# A nanobody against a bacterial DinB-like protein

The target was a bacterial DinB-like domain-containing protein. Its binding site combined a largely aromatic pocket among helices with nearby acidic loops and a strand bearing an arginine.

Target sequence: MLKRPSSEEYNPYFTGYISLVPEGNVTEHIASQLQVTTDLLSSLTDNEAVYRYAPEKWSLKEVIGHVTDTERVMSYRLLRISRGDTTPLPGFDQDELMKGAQYHEWSVSDLLQDYAAVRRATLTLLRGIPEEAWLRTGTVSDRNCSARALAYIIAGHELHHLNVIREKYLPATV

Starting nanobody, numbered sequentially along the chain: QVQLVESGGGLVQVGGSLRLSCVVSGSTFSNYLVGWYRQAPGKRREMVADITAAGEKEYAGSVKGRFTISRDNAKKTSYLQMNNVKPEDTGVYYCRLFSWNSYWGQGTQVTVSS

This is the structural model for those sequences.
């Protein structure tokens, strides 16, 4: 039952994230990405991780924190929607969240601890979702959003940022 | 800070045409989904059209075949071409930018007269 969501289950804005998710069980993808992300980033020094590839862009530390923040919000939505809560949910402003976080001042070790803790909480949440609950739909910013679409967004949003990290940040760490 | 400014509204005769513009500042624009909405007096704001970053378009049934949404990423602008307008097209037209949040413009009035 946890199949790829149809296009009417989510705001088309998220198509680019969802399309990055490979075939197969999305919950297994989410679980395996913990190790992929940790392996990619655990050897970074704090000095390497303050890099910005342009003055107006986030530092690598801020990108890591943003992935964690977004998972917190998506898993919160997933909790409510999978439980049948139809209360309309707001969007969030990622730049306002970043200003309040000060992730640039965190160590890489602390950022990865936070990331891993959030991922582990997500995984235990996903294990408790009955098969029929994955199809439940709620409203975010006046648009449909199914529980399974949120799982795909968690996986795909992280994959998007891993691509950005590999392409824009890691080449400069030589 | 993301800001959206609509223009191009005004008076148009039944069967005529009008082009609305929405200029966006404070974002990269190219990653966002753009939507056009309208609100007639005493009614809820309703979706008219949207266009994804990849250029895929969707229309409300009431305007399909008459309205065309487009975008110019270099100018950070979306357009709504309104052809063969009808009295029920009268209202305030808003653009909306979707990401993890959504942002509204101030709106531009379109009035269809006989």
């Amino acid at each position: 039952m946890l199949k790829r969501p149809s296009s009417e289950e989510y705001n088309p804005y998220f198509t680019g994230y969802i399309s990055l998710v490979p075939e197969g069980n999305v919950t297994e993808h989410i679980a395996s990405q913990l190790q992929v992300t940790t392996d990619l980033l655990s050897s970074l020094t704090d000095n390497e991780a303050v890099y910005r590839y342009a003055p107006e862009k986030w530092s690598l530390k801020e990108v890591i924190g943003h992935v964690t923040d977004t998972e917190r919000v998506m898993s919160y939505r997933l909790l409510r929607i999978s439980r049948g809560d139809t209360t309309p949910l707001p969007g969030f402003d990622q730049d306002e969240l970043m200003k309040g976080a000060q992730y640039h001042e965190w160590s890489v070790s602390d950022l990865l601890q936070d990331y891993a803790a959030v991922r582990r909480a997500t995984l235990t949440l996903l294990r408790g979702i009955p098969e029929e609950a994955w199809l439940r739909t709620g409203t975010v910013s006046d648009r449909n959003c199914s529980a399974r679409a949120l799982a795909y967004i968690i996986a795909g949003h992280e994959l998007h940022h891993l691509n950005v990290i590999r392409e824009k940040y890691l080449p400069a760490t030589v | 800070q993301v800001q959206l400014v609509e223009s191009g509204g005004g008076l148009v005769q039944v069967g005529g045409s009008l082009r609305l513009s929405c200029v966006v500042s404070g974002s990269t624009f190219s990653n966002y989904l753009v939507g056009w909405y309208r609100q007639a007096p005493g009614k809820r704001r309703e979706m008219v059209a949207d266009i994804t970053a990849a250029g895929e378009k969707e229309y409300a049934g009431s305007v399909k075949g008459r309205f065309t949404i487009s975008r110019d990423n270099a100018k950070k602008t979306s357009y709504l071409q309104m052809n063969n307008v009808k009295p029920e097209d009268t209202g305030v037209y808003y653009c909306r930018l979707f990401s993890w949040n959504s942002y509204w413009g101030q709106g531009t009035q379109v009035t269809v007269s006989s």

The nanobody's CDR3 loop reached into the pocket, with CDR1 and CDR2 alongside. Each mutant was compared with the parent, meaning the best design up to that point. All structures and binding outcomes described here were computed, not measured.

## The pocket and its rim

The first mutant combined N to Y at position 31, W to L at 100 and S to L at 102. W100 had sat among target residues F14, Y17, T70, M74, F92, I153 and H157, hydrogen-bonding to Q94 and, backbone to backbone, to F92. N31 and S102 had only grazed target Y13 and S141, respectively. Predicted affinity fell sharply, and no reliable binding arrangement emerged. Disrupted pocket packing was a plausible cause, though no substitution was isolated.

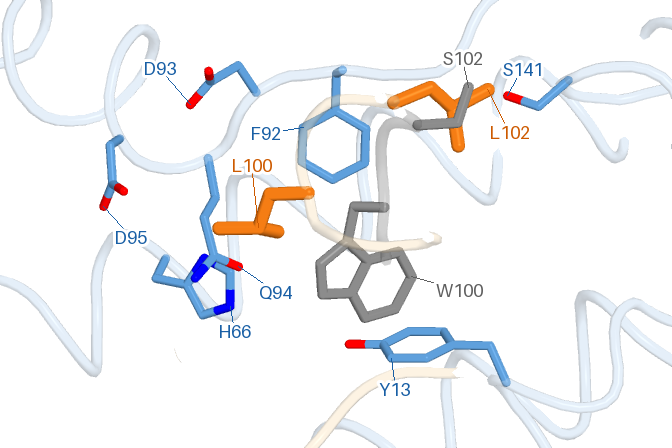
W to L at 100 and S to L at 102 are overlaid on the parent's pose near target F92, Q94 and S141, with old side chains gray, new ones orange and target residues blue. In every panel, a dashed line is a polar contact in that particular model; the description keeps to bonds found in a majority of the models.

The next mutant paired L to V at position 33 with F to W at 98. L33 had rested against target P12 and Y13, and F98 against target R143. It greatly underperformed in silico and could not be placed with confidence. Either the shorter side chain or the larger ring may have spoiled the fit.

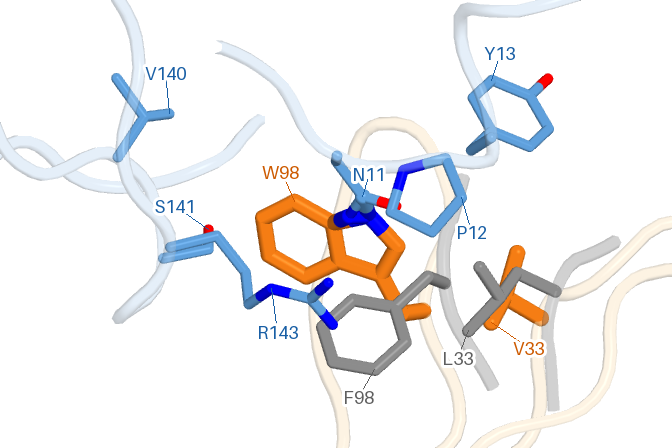
L to V at 33 and F to W at 98 are shown with target P12, Y13 and R143.

L to V at position 33 was then combined with N to R at 101, where asparagine had contacted target G91 and F92 and made a backbone hydrogen bond to F92. The pair was predicted to diminish binding severely. Without a dependable structure, the shared valine and the long, charged arginine both remained suspects.

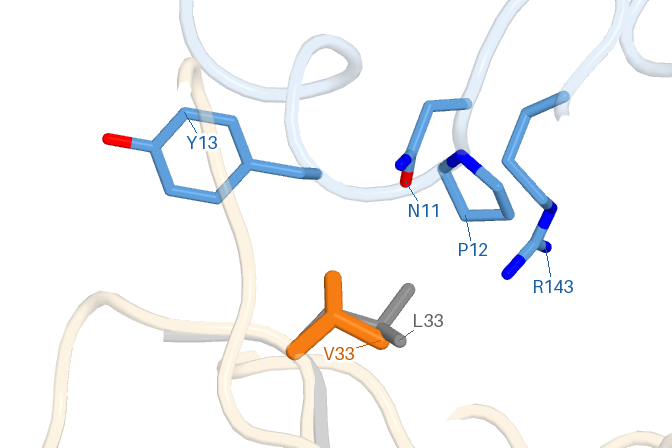
L to V at 33 is overlaid on the parent's pose beside target P12 and Y13.

Another mutant carried D to R at position 50, which had formed a salt bridge with target R143, and W to L at 100 in the pocket. Predicted affinity dropped steeply, leaving the binding geometry uncertain. Charge repulsion and poorer pocket packing could each have contributed. The starting design remained the parent.

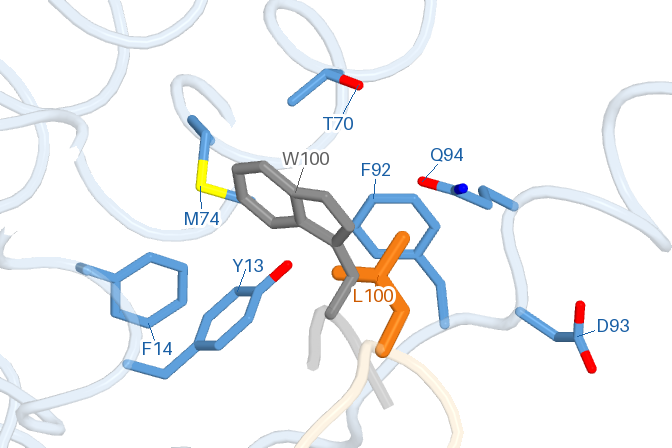
W to L at 100 is overlaid on the parent's pose among target F14, M74 and F92.

## Beside the target's D93 loop

Y to W at position 103 replaced a tyrosine that had hydrogen-bonded to target D93. This mutant outperformed the parent in silico and took its place. Tryptophan only brushed D93, so the contacts did not explain the gain.

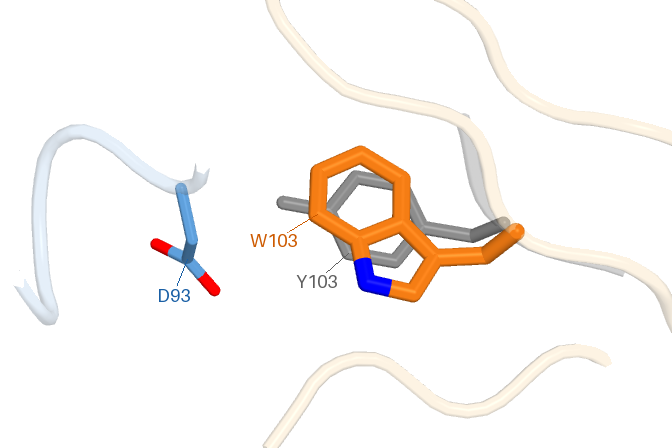
Y to W at 103 is shown beside target D93.

Next came N to G at position 31, N to T at 101 and W back to Y at 103. The old residues had lain by target Y13, G91 and F92, and D93, respectively. Predicted affinity fell, and the parent was kept. T101 added packing on target D93 but lacked the backbone bond, Y103 regained its hydrogen bond, and contacts around target D142 and R143 shifted. Undoing the previous substitution may have accounted for part of the decline.

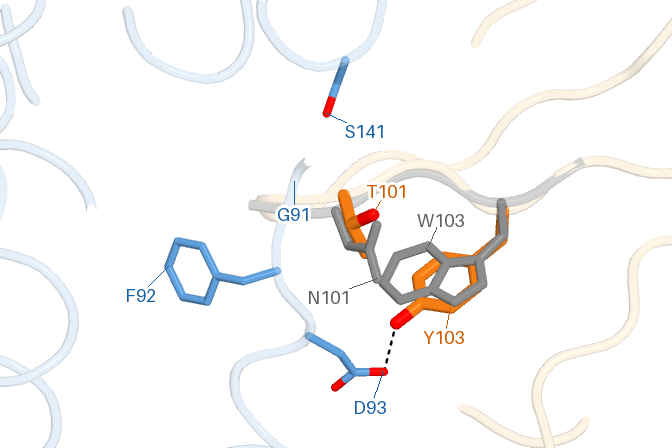
N to T at 101 and W to Y at 103 are shown with target G91, F92 and D93.

## The pocket interior and the CDR1 edge

W to V at position 100 changed the pocket residue alone. The mutant underperformed by a wide margin in silico, with no trustworthy placement. Valine lacks a flat ring and branches close to the backbone, a shape that may have suited this site poorly.

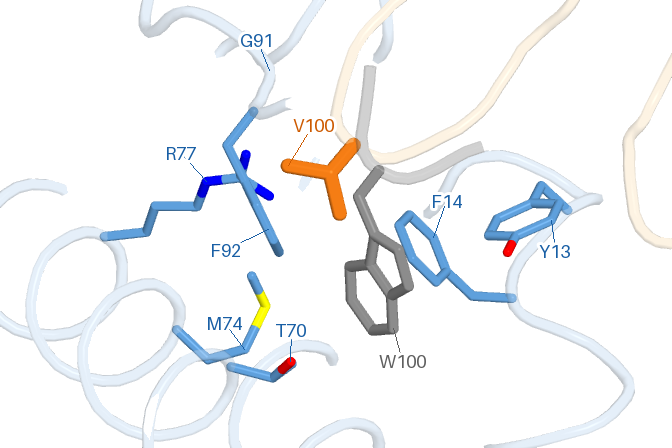
W to V at 100 is overlaid on the parent's pose near target F14, M74 and F92.

W to Y at position 100 offered the same pocket a phenol ring. This was predicted to diminish binding. Tyrosine nevertheless kept the backbone bond and formed hydrogen bonds with target Y17, H66 and H157. These perhaps failed to repay the cost of removing its hydroxyl from water.

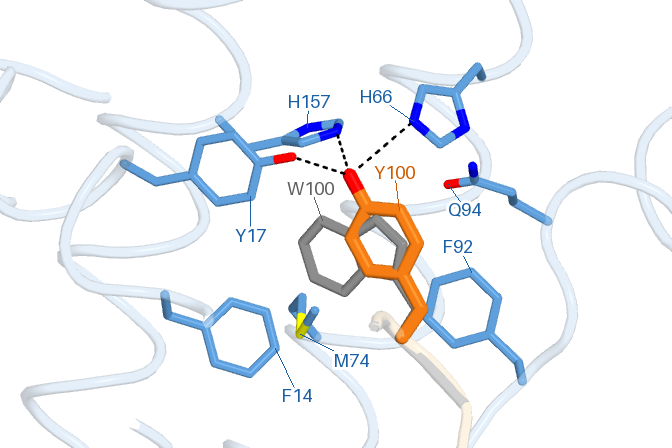
W to Y at 100 is shown among target Y17, H66, F92 and H157.

N to P at position 31 altered a residue in glancing contact with target Y13. Predicted affinity fell. Proline made the same faint contact, so its constraint on the CDR1 backbone was a possible cause.

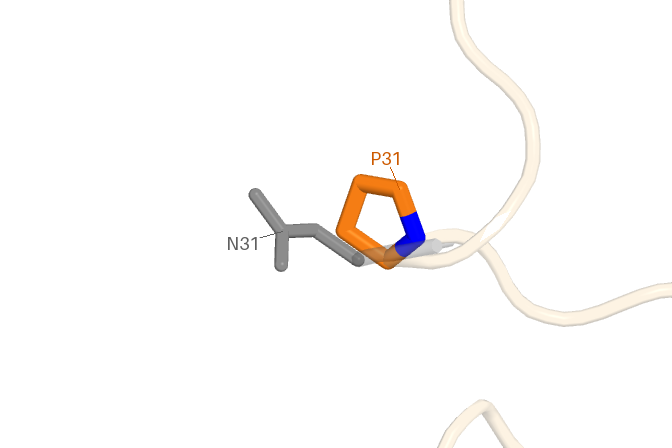
N to P at 31 is shown with no target residue near enough to draw.

W to F at position 100 replaced the indole that had filled the pocket and bonded to target Q94. The substitution was predicted to boost binding and was carried forward. Phenylalanine lost that hydrogen bond but kept most of the packing and the backbone bond to target F92, while nanobody N101 gained contact with target D93. Comparison with tyrosine suggested that the pocket preferred a nonpolar ring.

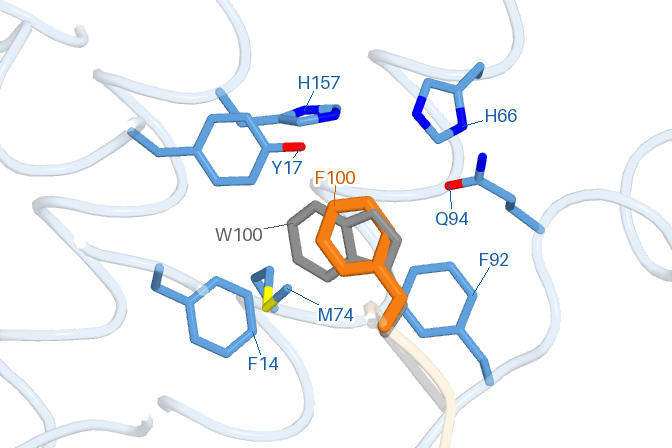
W to F at 100 is shown among target F14, Y17, M74 and F92.

## The flanks at target P12 and F92

T to F at position 52 enlarged a CDR2 residue that had scarcely reached target P12. Computed affinity fell drastically, and no convincing complex was found. The ring may have been too bulky for this spot.

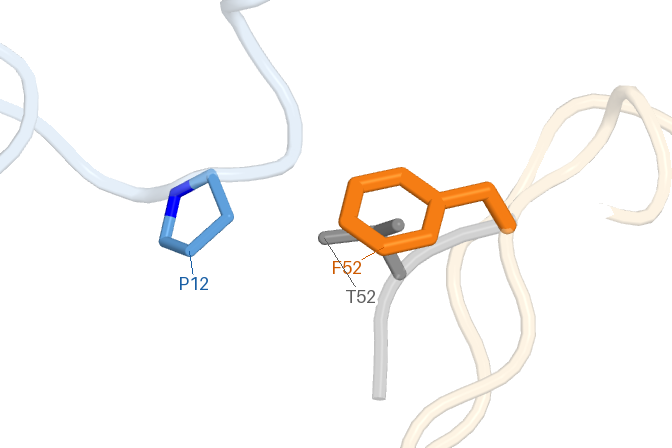
T to F at 52 is shown beside target P12.

N to T at position 101 was then tried alone, where asparagine had bonded to the backbone of target F92 and packed against F92 and D93. Predicted affinity was essentially unchanged, and the parent stayed. Threonine lay along target G91, F92 and D93 without that bond, and nanobody F100 lost contact with target H157. The bond appeared dispensable.

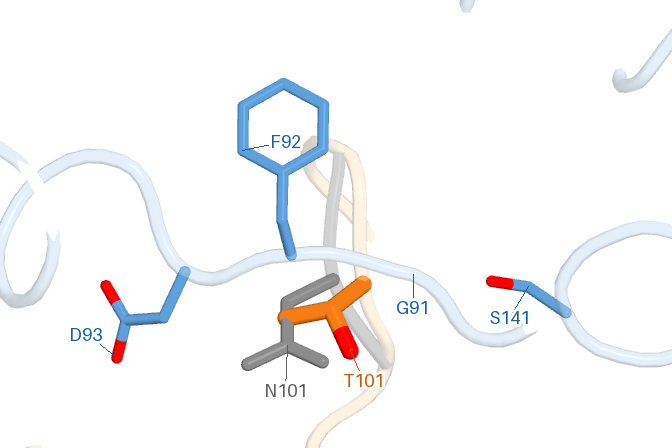
N to T at 101 is shown along target G91, F92 and D93.

T to N at position 52 came with E to Y at 58. The threonine had skimmed target P12, and the glutamate had lacked a stable partner. Predicted affinity rose, making this the new parent. Both new residues packed against target P12, N52 hydrogen-bonded to its backbone, and F100 gained contact with target H66. Amides suit exposed backbone and aromatic rings pair well with proline, so either substitution could have helped.

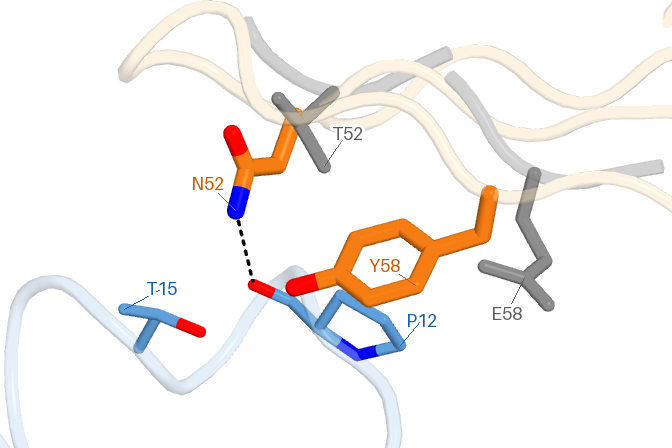
T to N at 52 and E to Y at 58 are shown with target P12 and T15.

## From the pocket to the charged rim

N to L at position 52 and R to H at 96 replaced the residues making that hydrogen bond and a salt bridge to target D142. The mutant underperformed in silico. Leucine still touched target P12 but could not supply the bond, histidine held no lasting contact, and nanobody F98 moved from target R143 to N11, Y13 and F14. The lost polar contacts may have mattered, but their effects could not be separated.

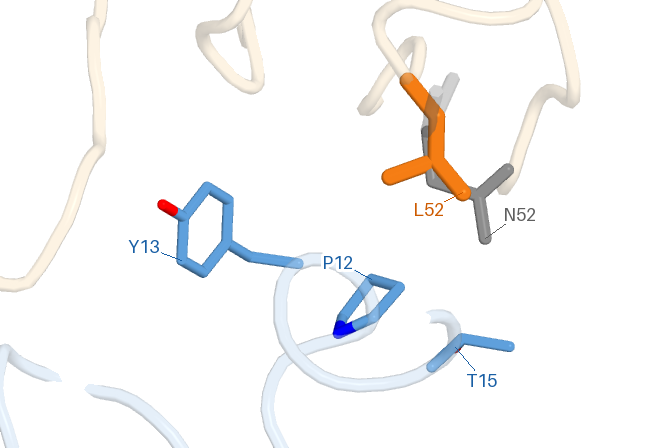
N to L at 52 is shown near target P12, Y13 and T15.

F to G at position 100 removed the ring nestled among target F14, Y17, M74 and their neighbors. Predicted affinity fell. The backbone bond to target F92 survived, but the pocket packing vanished, probably explaining the decline, and rim contacts rearranged. Unlike valine, glycine retained a defined placement, suggesting that valine's problem went beyond size.

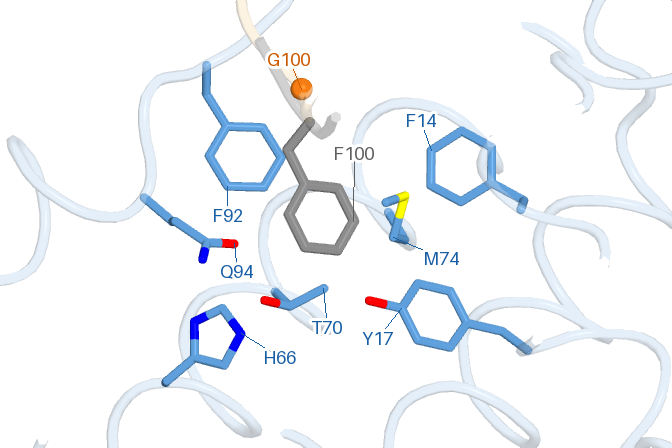
F to G at 100 is shown among target F14, Y17, M74 and F92.

A further mutant combined N to D at position 31, S to R at 99 and N to T at 101. N31 had grazed target Y13, S99 had packed against it, and N101 had engaged target F92 and D93. The combination outperformed the parent in silico and was retained. R99 kept the Y13 contact, reached target Q94 and formed a salt bridge with target D95. D31 remained peripheral, and T101 lay along target G91 to D93. Nanobody R96 lost its salt bridge and approached the like-charged target R143, while F98 shifted to target N11 and Y13. Arginine's match to the acidic surface was a plausible source of the gain, although it was never tested alone.

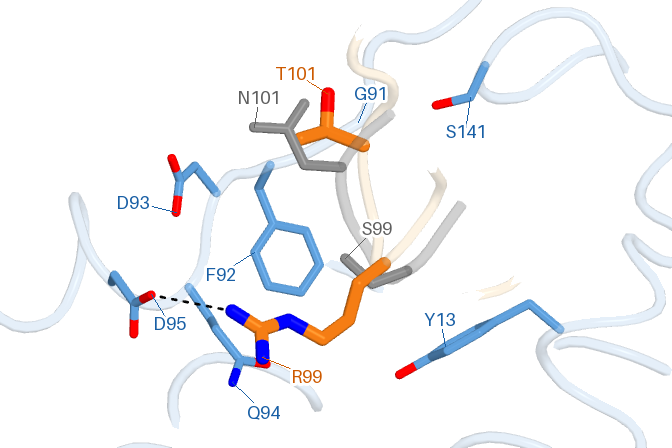
S to R at 99 and N to T at 101 are shown with target Y13, F92, Q94 and D95.

## The interface as a whole

That last mutant was the best design overall, far outperforming the start in silico with a confidently modelled interface. It carried D31, N52, Y58, R99, F100, T101 and W103.

Final sequence: QVQLVESGGGLVQVGGSLRLSCVVSGSTFSDYLVGWYRQAPGKRREMVADINAAGEKYYAGSVKGRFTISRDNAKKTSYLQMNNVKPEDTGVYYCRLFRFTSWWGQGTQVTVSS

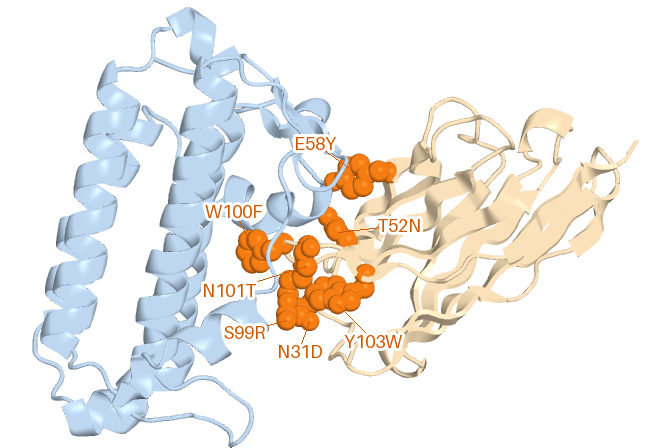
The final complex is shown with the target pale blue, the nanobody pale orange and side chains that differ from the start as orange spheres.

The predictions favored a nonpolar aromatic ring at nanobody position 100, with phenylalanine the best tried, anchored by a backbone bond to target F92. Around it, they favored combinations placing an amide at 52 and an aromatic at 58 against target P12, and a long cation at 99 near target D95. Tryptophan was preferred to tyrosine at 103, while 101 accepted asparagine or threonine. The best design also retained hydrophobic L33 and F98 by target Y13, and acidic D50 opposite target R143; these were changed only in combinations, all predicted to be much weaker. The clearest choices to avoid, according to the predictions, were valine, glycine or tyrosine at 100, phenylalanine at 52 and proline at 31.